User: The target is the bacterial enzyme D,D-heptose 1,7-bisphosphate phosphatase.

Target sequence: MKNQAVFLDRDGTINTDIGYLNHPDQLELIPRAAHAIKLLNDAGFITVVITNQAGIAKGFLHEALIPEIHNRLSALLNTENARIDRFYYCPHHPEAAVEHYRIACQCRKPLPGLVFQAARELEIDVLHSYVVGDKSCDIELAHNVGATAIMVLTGYGTRELTKHREANLKPPHYIAPDLYDAVQLILNDSSKK

Starting minibinder, 89 residues: DDDDDDDDDDDDDEEERRRREERARRLFDLIVKFIEEAREADDEEEVDERIEKFEKEVEEGDFTDENRERGDNAVRIIKRYKREKFGKR

Co-folded model of the target and the binder:
């Protein structure tokens, strides 16, 4: 039997979005984000971060810092007994200043590459899983893989929701003010399946 | 005599799917407009007027109970926003 998962954007969903976060000490959790993730852990969901890190491609962040940033994020979550089971990131951008990262990849959201990689490695049932994020590309990602799409209004969420509508893209299944409320929707939605 | 039932069942399923998608789109447009307008409001009374207008649009629209639940979530979002922006310290 495959596992259900919640695929989470990092910046603007779990931690405060400061643009090009480039040092672990800059991490600040969004209020109740750790509690929200703890609830997912307790309910048996696999928690997976999927994040576009274009700062690497633009030279604002060295890729070697990503593990340190994710270790710090895990440490902040662990103070409230919450965990992320796996982190995935895309360091690429088609307009990268750094040539190594200027490639056509399958991993930059809304492309589904990282979700499919996570599904293979963690035996995830994507069709019964959720994608939560504050950006239009997270909603597109959910639809591209057949997961349930939840838009949060933290980070860039309000602006990105307008952008999503103006682009005439397929709507999210749910809109929530933050990750905590998104998790309440997930727990309720999953209990009806 | 009633081959219509078989054909109607297939057509009804596809038509129901189209209607569901159309309702979802219309509701999304209403929700986004509601959020934008409520966040631009200058005071609590204007937010309350936008809430009442939105609730009426959802009530009077051709929407399902599932759609109404999502509309209620949008109202909760804006009520929290109202308390945070205009609430007394």
């Amino acid at each position: 039997m495959k596992n259900q998962a919640v695929f989470l954007d990092r910046d603007g969903t779990i931690n405060t979005d400061i643009g090009y976060l480039n040092h672990p000490d800059q991490l600040e959790l969004i209020p109740r984000a750790a509690h929200a993730i703890k609830l997912l852990n307790d309910a048996g969901f696999i928690t997976v971060v999927i994040t576009n890190q274009a700062g690497i491609a633009k030279g604002f962040l060295h890729e070697a810092l990503i593990p340190e940033i994710h270790n710090r994020l895990s440490a902040l979550l662990n103070t409230e007994n919450a965990r992320i089971d796996r982190f995935y990131y895309c360091p690429h951008h088609p307009e990268a200043a750094v040539e190594h990262y200027r490639i056509a990849c399958q991993c930059r959201k809304p492309l589904p590459g990282l979700v499919f990689q996570a599904a293979r490695e963690l035996e995830i049932d994507v069709l019964h899983s959720y994608v939560v994020g504050d950006k239009s590309c997270d909603i597109e990602l959910a639809h591209n893989v057949g997961a349930t799409a939840i838009m949060v209004l933290t980070g860039y969420g309000t602006r990105e929701l307008t952008k999503h509508r103006e682009a005439n893209l397929k709507p999210p299944h749910y809109i929530a003010p933050d990750l905590y409320d998104a998790v309440q929707l997930i727990l309720n939605d999953s209990s009806k399946k | 005599d009633d081959d219509d039932d078989d054909d109607d069942d297939d057509d009804d399923d596809e038509e129901e799917r189209r209607r569901r998608e159309e309702r979802a789109r219309r509701l999304f447009d209403l929700i986004v407009k509601f959020i934008e307008e409520a966040r631009e409001a200058d005071d609590e009374e204007e937010v309350d007027e936008r809430i009442e207008k939105f609730e009426k649009e959802v009530e009077e629209g051709d929407f399902t109970d599932e759609n109404r639940e999502r509309g209620d979530n949008a109202v909760r979002i804006i009520k929290r926003y109202k308390r945070e922006k205009f609430g007394k310290r």

What is the site like?

Advisor: It spans a target helix carrying Thr158, Leu161, Thr162, His164 and Arg165, and the following stretch from Asn168 to Asp181. The binder meets it with helices 1 and 3. Residues numbered above 89 are the target's, and the rest are the binder's unless marked otherwise. All structures and binding outcomes here are computed predictions, not measurements.

User: Phe28 on helix 1 nestles among Leu161, His164, Arg165, Pro171, Pro172 and Ile175. Arg80 on helix 3 forms salt bridges with Asp178 and Asp181. What do F28D and R80M do?

Advisor: They are predicted to destabilize the complex severely, leaving no reliable binding arrangement. Placing a carboxylate in a largely nonpolar patch and removing salt bridges could both contribute. The starting design remains the parent, the best so far, on which each new design is built.

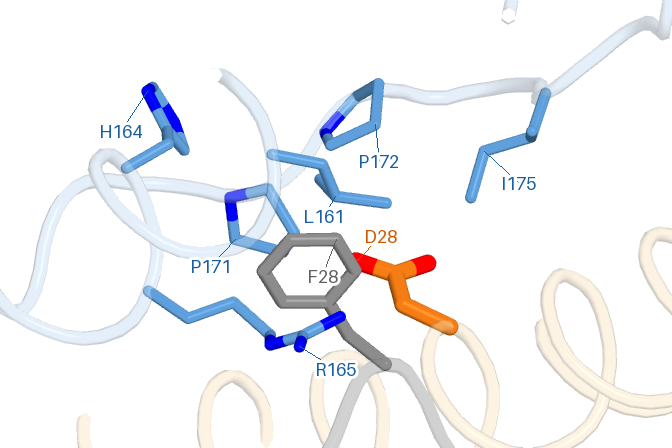
F28D beside Leu161, Pro171 and Ile175, with the old side chain gray, the new one orange and target residues blue. Each close-up shows one of several predicted models, with close polar atoms joined by dashes; a bond that most other predictions lack is treated as absent in the text.

User: Asp29 on helix 1 rests against Arg165, and Ile77 on helix 3 against Ile175, Ala176 and Pro177. How about D29E with I77W?

Advisor: Computed binding goes down sharply. Glu29 still meets Arg165, while Trp77 touches Pro177 and hydrogen-bonds to the Ile175 backbone. The bulky indole may fit this strand less snugly than isoleucine, though neither swap is isolated.

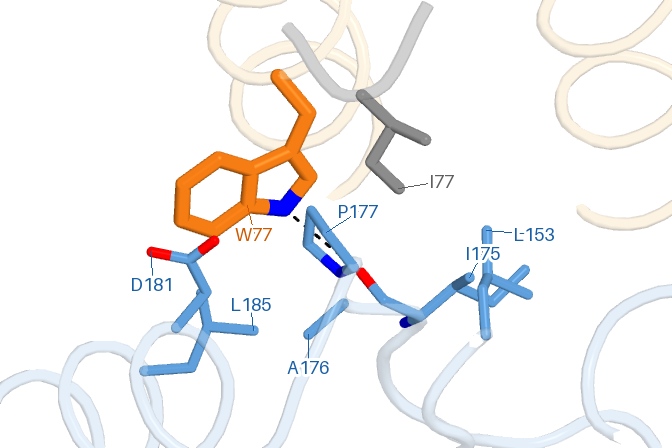
I77W near Ile175, Ala176 and Pro177.

User: What if I77F accompanies E36Y, on helix 1, where Glu36 hydrogen-bonds to Thr162?

Advisor: That pair is expected to hurt. Tyr36 finds no lasting partner, and Phe77 trades Ile175 for Leu153. A new Asp29 salt bridge to Arg165 apparently cannot offset the losses.

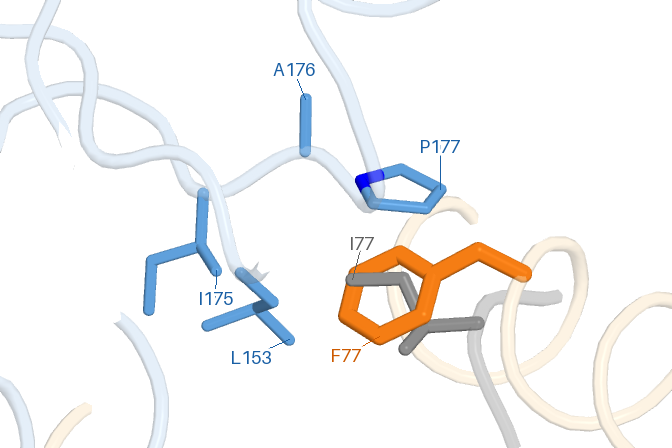
I77F with Leu153, Ile175 and Pro177.

User: And D29E with E36Y, changing the residues that touch Arg165 and Thr162?

Advisor: This is predicted to be very harmful. Glu29 stays against Arg165, but Tyr36 only grazes Thr162. Both designs with Tyr36 lose the hydrogen bond there, suggesting that it matters.

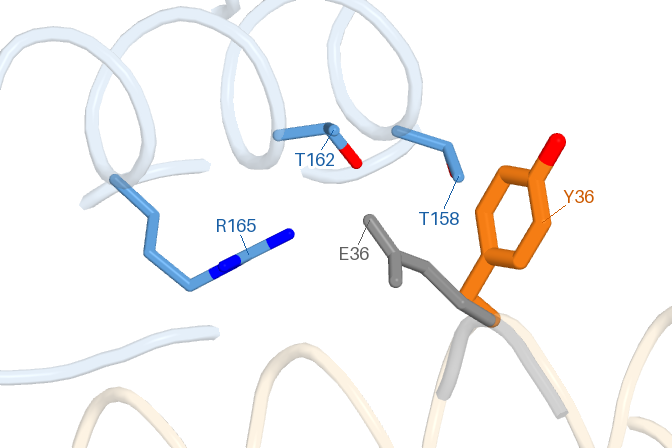
E36Y near Thr158, Thr162 and Arg165.

User: Arg70 on helix 3 hydrogen-bonds to the His173 backbone. What happens with R70H plus F28D, which replaces the ring between Leu161 and the prolines?

Advisor: Computed binding drops steeply, and the binder has no dependable placement. Both designs with Asp28 behave this way, which casts suspicion on losing the ring, although the shorter His70 may contribute.

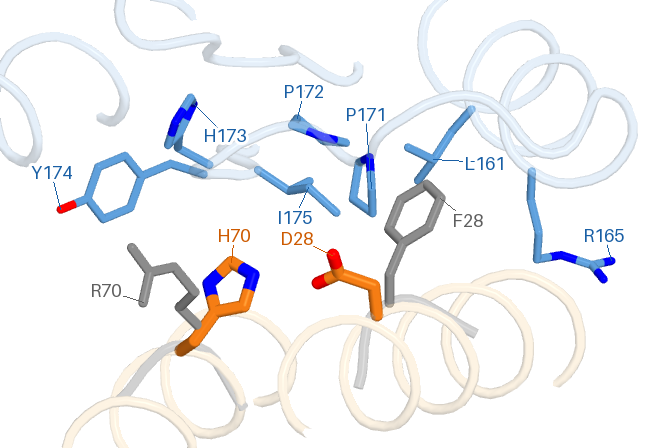
F28D and R70H overlaid on the parent's pose, near Leu161, Pro171 and His173.

User: On helix 1, Asp12 has no regular target contact, while Arg25 touches Pro171 and hydrogen-bonds to the Leu169 backbone. What about D12S and R25Q?

Advisor: They are predicted to be harmless but no improvement, so the parent stays. Ser12 remains unengaged, and Gln25 keeps only the Pro171 contact. The backbone bond seems dispensable in this setting.

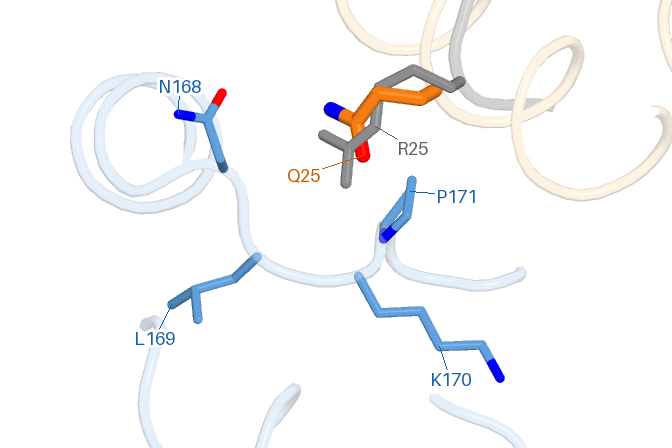
R25Q beside Leu169 and Pro171.

User: Further along helix 1, Ile35 brushes Leu153, Thr158 and Leu161, and Arg39 hydrogen-bonds to Thr158. How do I35T and R39S fare?

Advisor: The swaps are predicted to diminish binding greatly. No trustworthy complex emerges, so there are no new contacts to read. Small polar side chains plausibly leave the leucines uncovered and Thr158 out of reach.

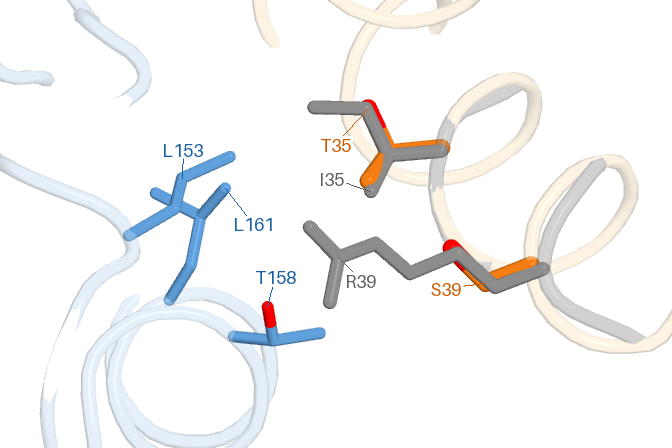
I35T and R39S overlaid on the parent's pose, near Leu153, Thr158 and Leu161.

User: Ile31 on helix 1 skims Ile175, at the edge of the patch holding Phe28. What follows from F28Y with I31E?

Advisor: Computed binding goes down. Tyr28 keeps Leu161, Arg165 and both prolines but loses His164 and Ile175, while Glu31 now lies against Ile175. The added hydroxyl and charge probably suit this greasy surface poorly.

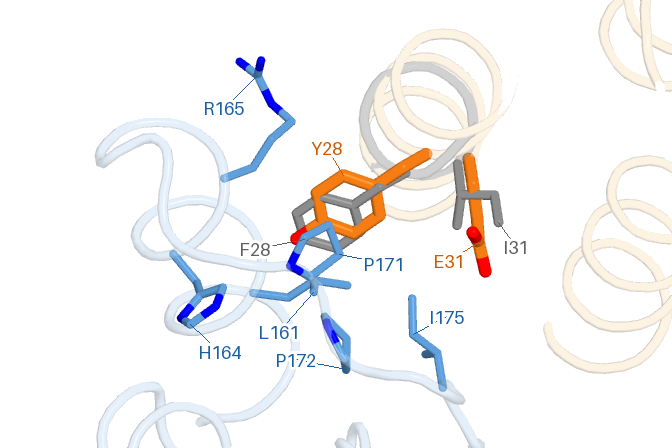
F28Y and I31E with Leu161, His164 and Ile175.

User: Suppose F28N replaces that ring, and R80Y the arginine paired with Asp178 and Asp181?

Advisor: That is expected to hurt badly, with no convincing bound position. A neutral amide probably cannot fill in for the ring, and tyrosine cannot form salt bridges.

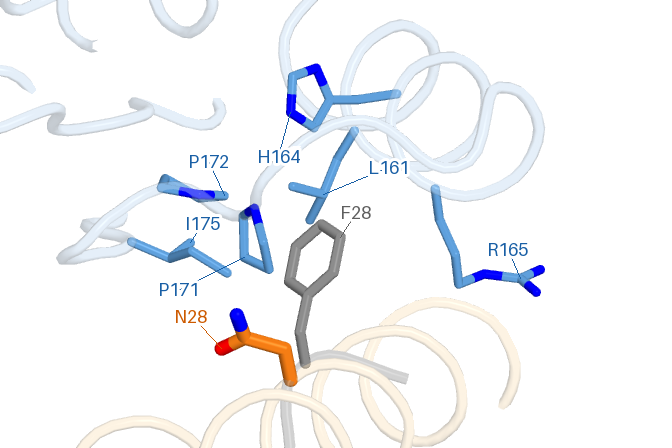
F28N overlaid on the parent's pose, among Leu161, Pro171 and Pro172.

User: On helix 1, Asp7 has no lasting target contact and Ala24 only just reaches Pro171. What do D7A and A24W do?

Advisor: They are predicted to boost binding, and this design becomes the parent. Trp24 lies against Pro171 and hydrogen-bonds to the Pro172 backbone, while Ala7 stays unengaged. Aromatic rings pair well with proline, making Trp24 a plausible explanation, though its effect is not isolated.

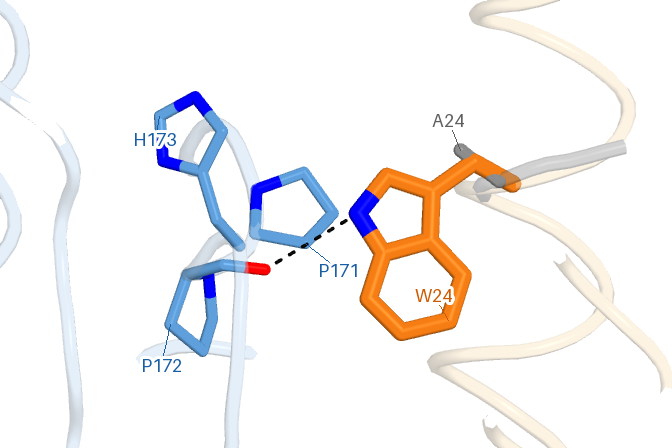
A24W beside Pro171, Pro172 and His173.

User: In this parent, Glu36 hydrogen-bonds to Thr162, and Arg80 pairs with Asp181 near the target's Arg32. How about E36D and R80Y?

Advisor: The pair is predicted to destabilize the complex strongly. Asp36 keeps the hydrogen bond with less packing, and Tyr80 holds nothing consistently. Losing the salt bridge may outweigh any relief from repulsion by the target's Arg32.

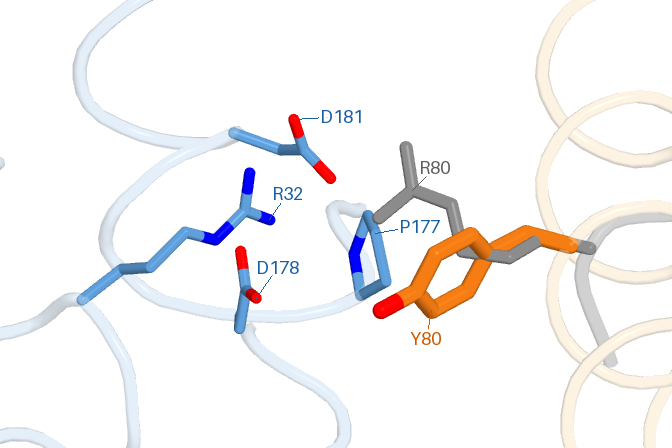
R80Y near the target's Arg32, Asp178 and Asp181.

User: Arg25 now bonds to the backbones of Asn168 and Leu169, and Phe28 fills its usual patch. What about R25P with F28M?

Advisor: Computed binding falls a long way. The binder shifts, and although Met28 keeps most of the ring's partners, Pro25 merely brushes Arg165. Val32 loses Leu161 and Arg165, and Glu36 loses its Thr162 bond. Proline may distort helix 1, so methionine is hard to judge separately.

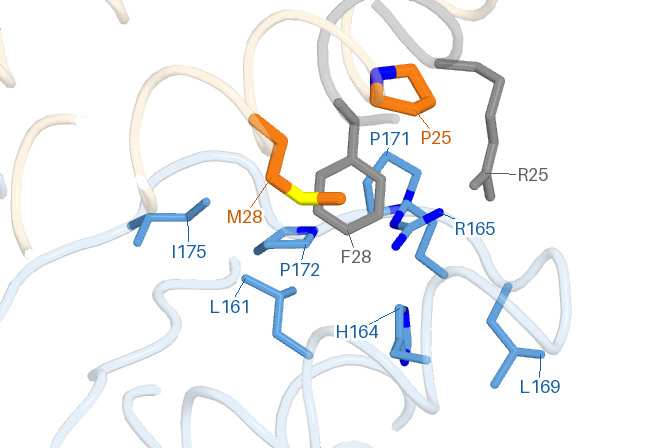
F28M and R25P with Leu161, Arg165, Leu169 and Pro171.

User: What if that loop-binding arginine gets R25Q instead, alongside K82R at a helix 3 position with no regular contact?

Advisor: This design is predicted to be harmful. Gln25 touches Pro171 without either backbone bond, and Arg82 stays unengaged. Those bonds might matter more in this parent, but R25Q was tolerated earlier, so the contacts do not fully explain it.

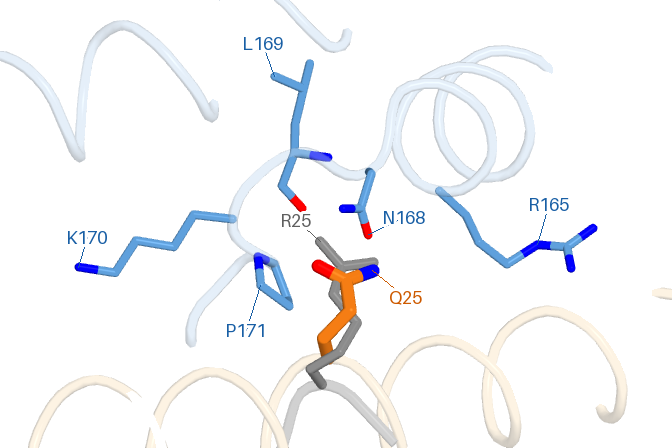
R25Q near Asn168, Leu169 and Pro171.

User: Asn73 on helix 3 hydrogen-bonds to the Ile175 backbone. How does N73D do with F28P, replacing the ring beside Leu161?

Advisor: It is expected to hurt greatly. The binder moves, Pro28 retains only Ile175, and Asp73 meets Tyr174 and Leu185 without the backbone bond. Proline probably both strains the helix and leaves the patch underfilled.

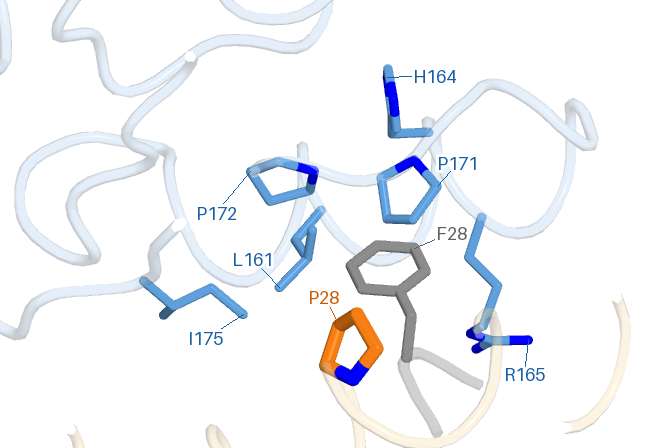
F28P among Leu161, Pro171 and Ile175.

User: And F28G in that same patch, with R70Y where arginine bonds to the His173 backbone?

Advisor: These swaps are predicted to diminish binding drastically, and no credible placement remains. Glycine offers no side chain for packing and tends to loosen helices, though the change at position 70 may share the blame.

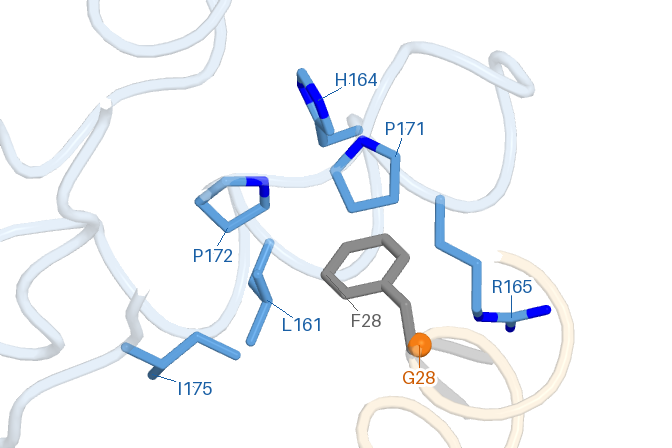
F28G overlaid on the parent's pose, near Leu161, Arg165 and Pro171.

User: Val32 sits one turn from Phe28, and both touch Leu161 and Arg165. What comes of F28Y with V32Y?

Advisor: Computed binding goes down heavily. Both tyrosines keep those partners, and Tyr32 hydrogen-bonds to Thr162, but Glu36 and Trp24 lose their hydrogen bonds. The larger side chains may crowd their neighbors out of position.

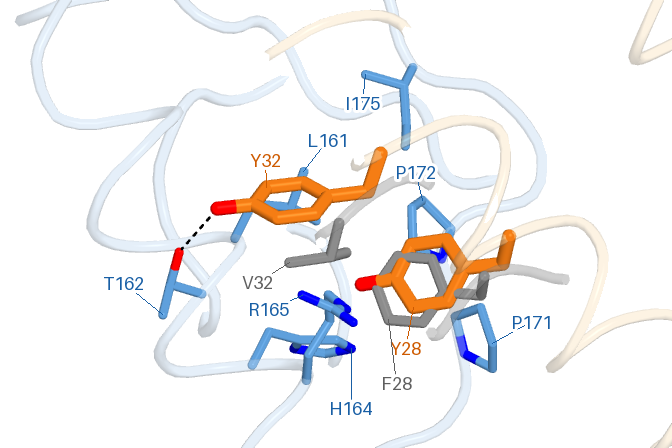
F28Y and V32Y with Leu161, Thr162 and Arg165.

User: On helix 1, Glu21 grazes Lys170, and Ile35 lightly meets Leu153, Thr158 and Leu161. What about E21Q and I35F?

Advisor: They are predicted to stabilize the complex, and both pass into the new parent. Gln21 still grazes Lys170, while Phe35 settles against Leu161 and Ile175. Trp24 gains Lys170 and His173 but loses its backbone bond, and Phe28 gives up Ile175. The new ring may fill spare hydrophobic space, though the two swaps cannot be separated.

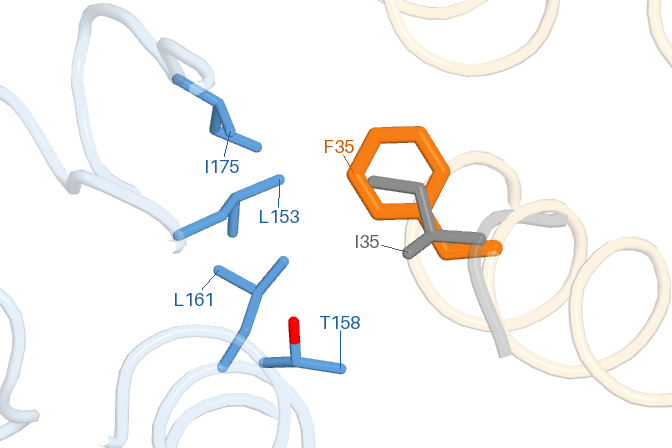
I35F near Leu153, Leu161 and Ile175.

User: Arg25 now bonds to the Asn168 side chain as well as the Asn168 and Leu169 backbones. Glu59 on helix 2 has no lasting contact. What do R25Q and E59K do?

Advisor: Computed binding is essentially unchanged, so the parent is kept. Gln25 bonds to the Leu169 backbone and touches Pro171, while Lys59 is unengaged. Glutamine seems able to cover part of arginine's role here.

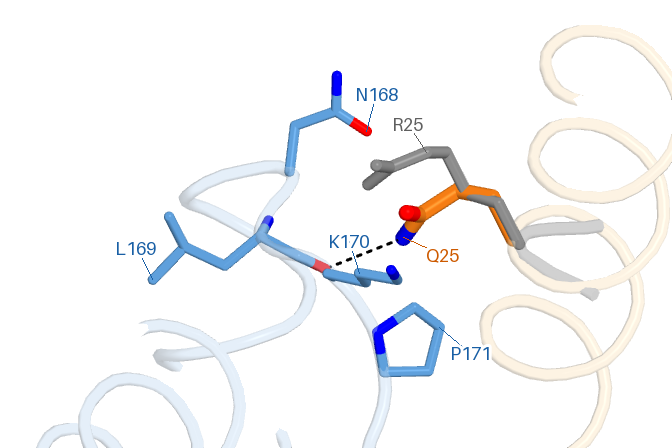
R25Q beside Asn168, Leu169 and Pro171.

User: Which design is best overall?

Advisor: The one carrying D7A, E21Q, A24W and I35F, whose predicted binding is far better than the start's, with a confidently modeled interface.

Its sequence: DDDDDDADDDDDDEEERRRRQERWRRLFDLIVKFFEEAREADDEEEVDERIEKFEKEVEEGDFTDENRERGDNAVRIIKRYKREKFGKR

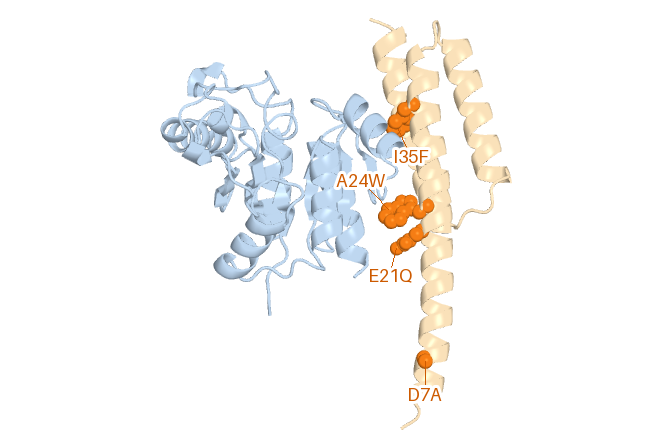
The final complex, with the target pale blue, the binder pale orange and side chains changed from the start as orange spheres.

User: What does this target want from a binder?

Advisor: The predictions favor an aromatic face on helix 1: Trp24 along the loop from Lys170 to His173, Phe28 between the target helix and the prolines, and Phe35 on Leu161 and Ile175. Compact hydrophobic side chains, Val32 and Ile77, complete the packing.

Around that core, they favor polar partners: Glu36 for Thr162 and Arg165, Arg70 and Asn73 for the target backbone, and Arg80 for Asp178 and Asp181, with the long Arg39 reaching Thr158. Position 25 suits arginine and sometimes tolerates glutamine.

They disfavor replacing Phe28, putting proline in helix 1's binding face, adding polarity at 31 or 35, placing large rings at 32, 36 or 77, and removing the charge at 80. Because the swaps come in pairs, each single-position preference remains an inference.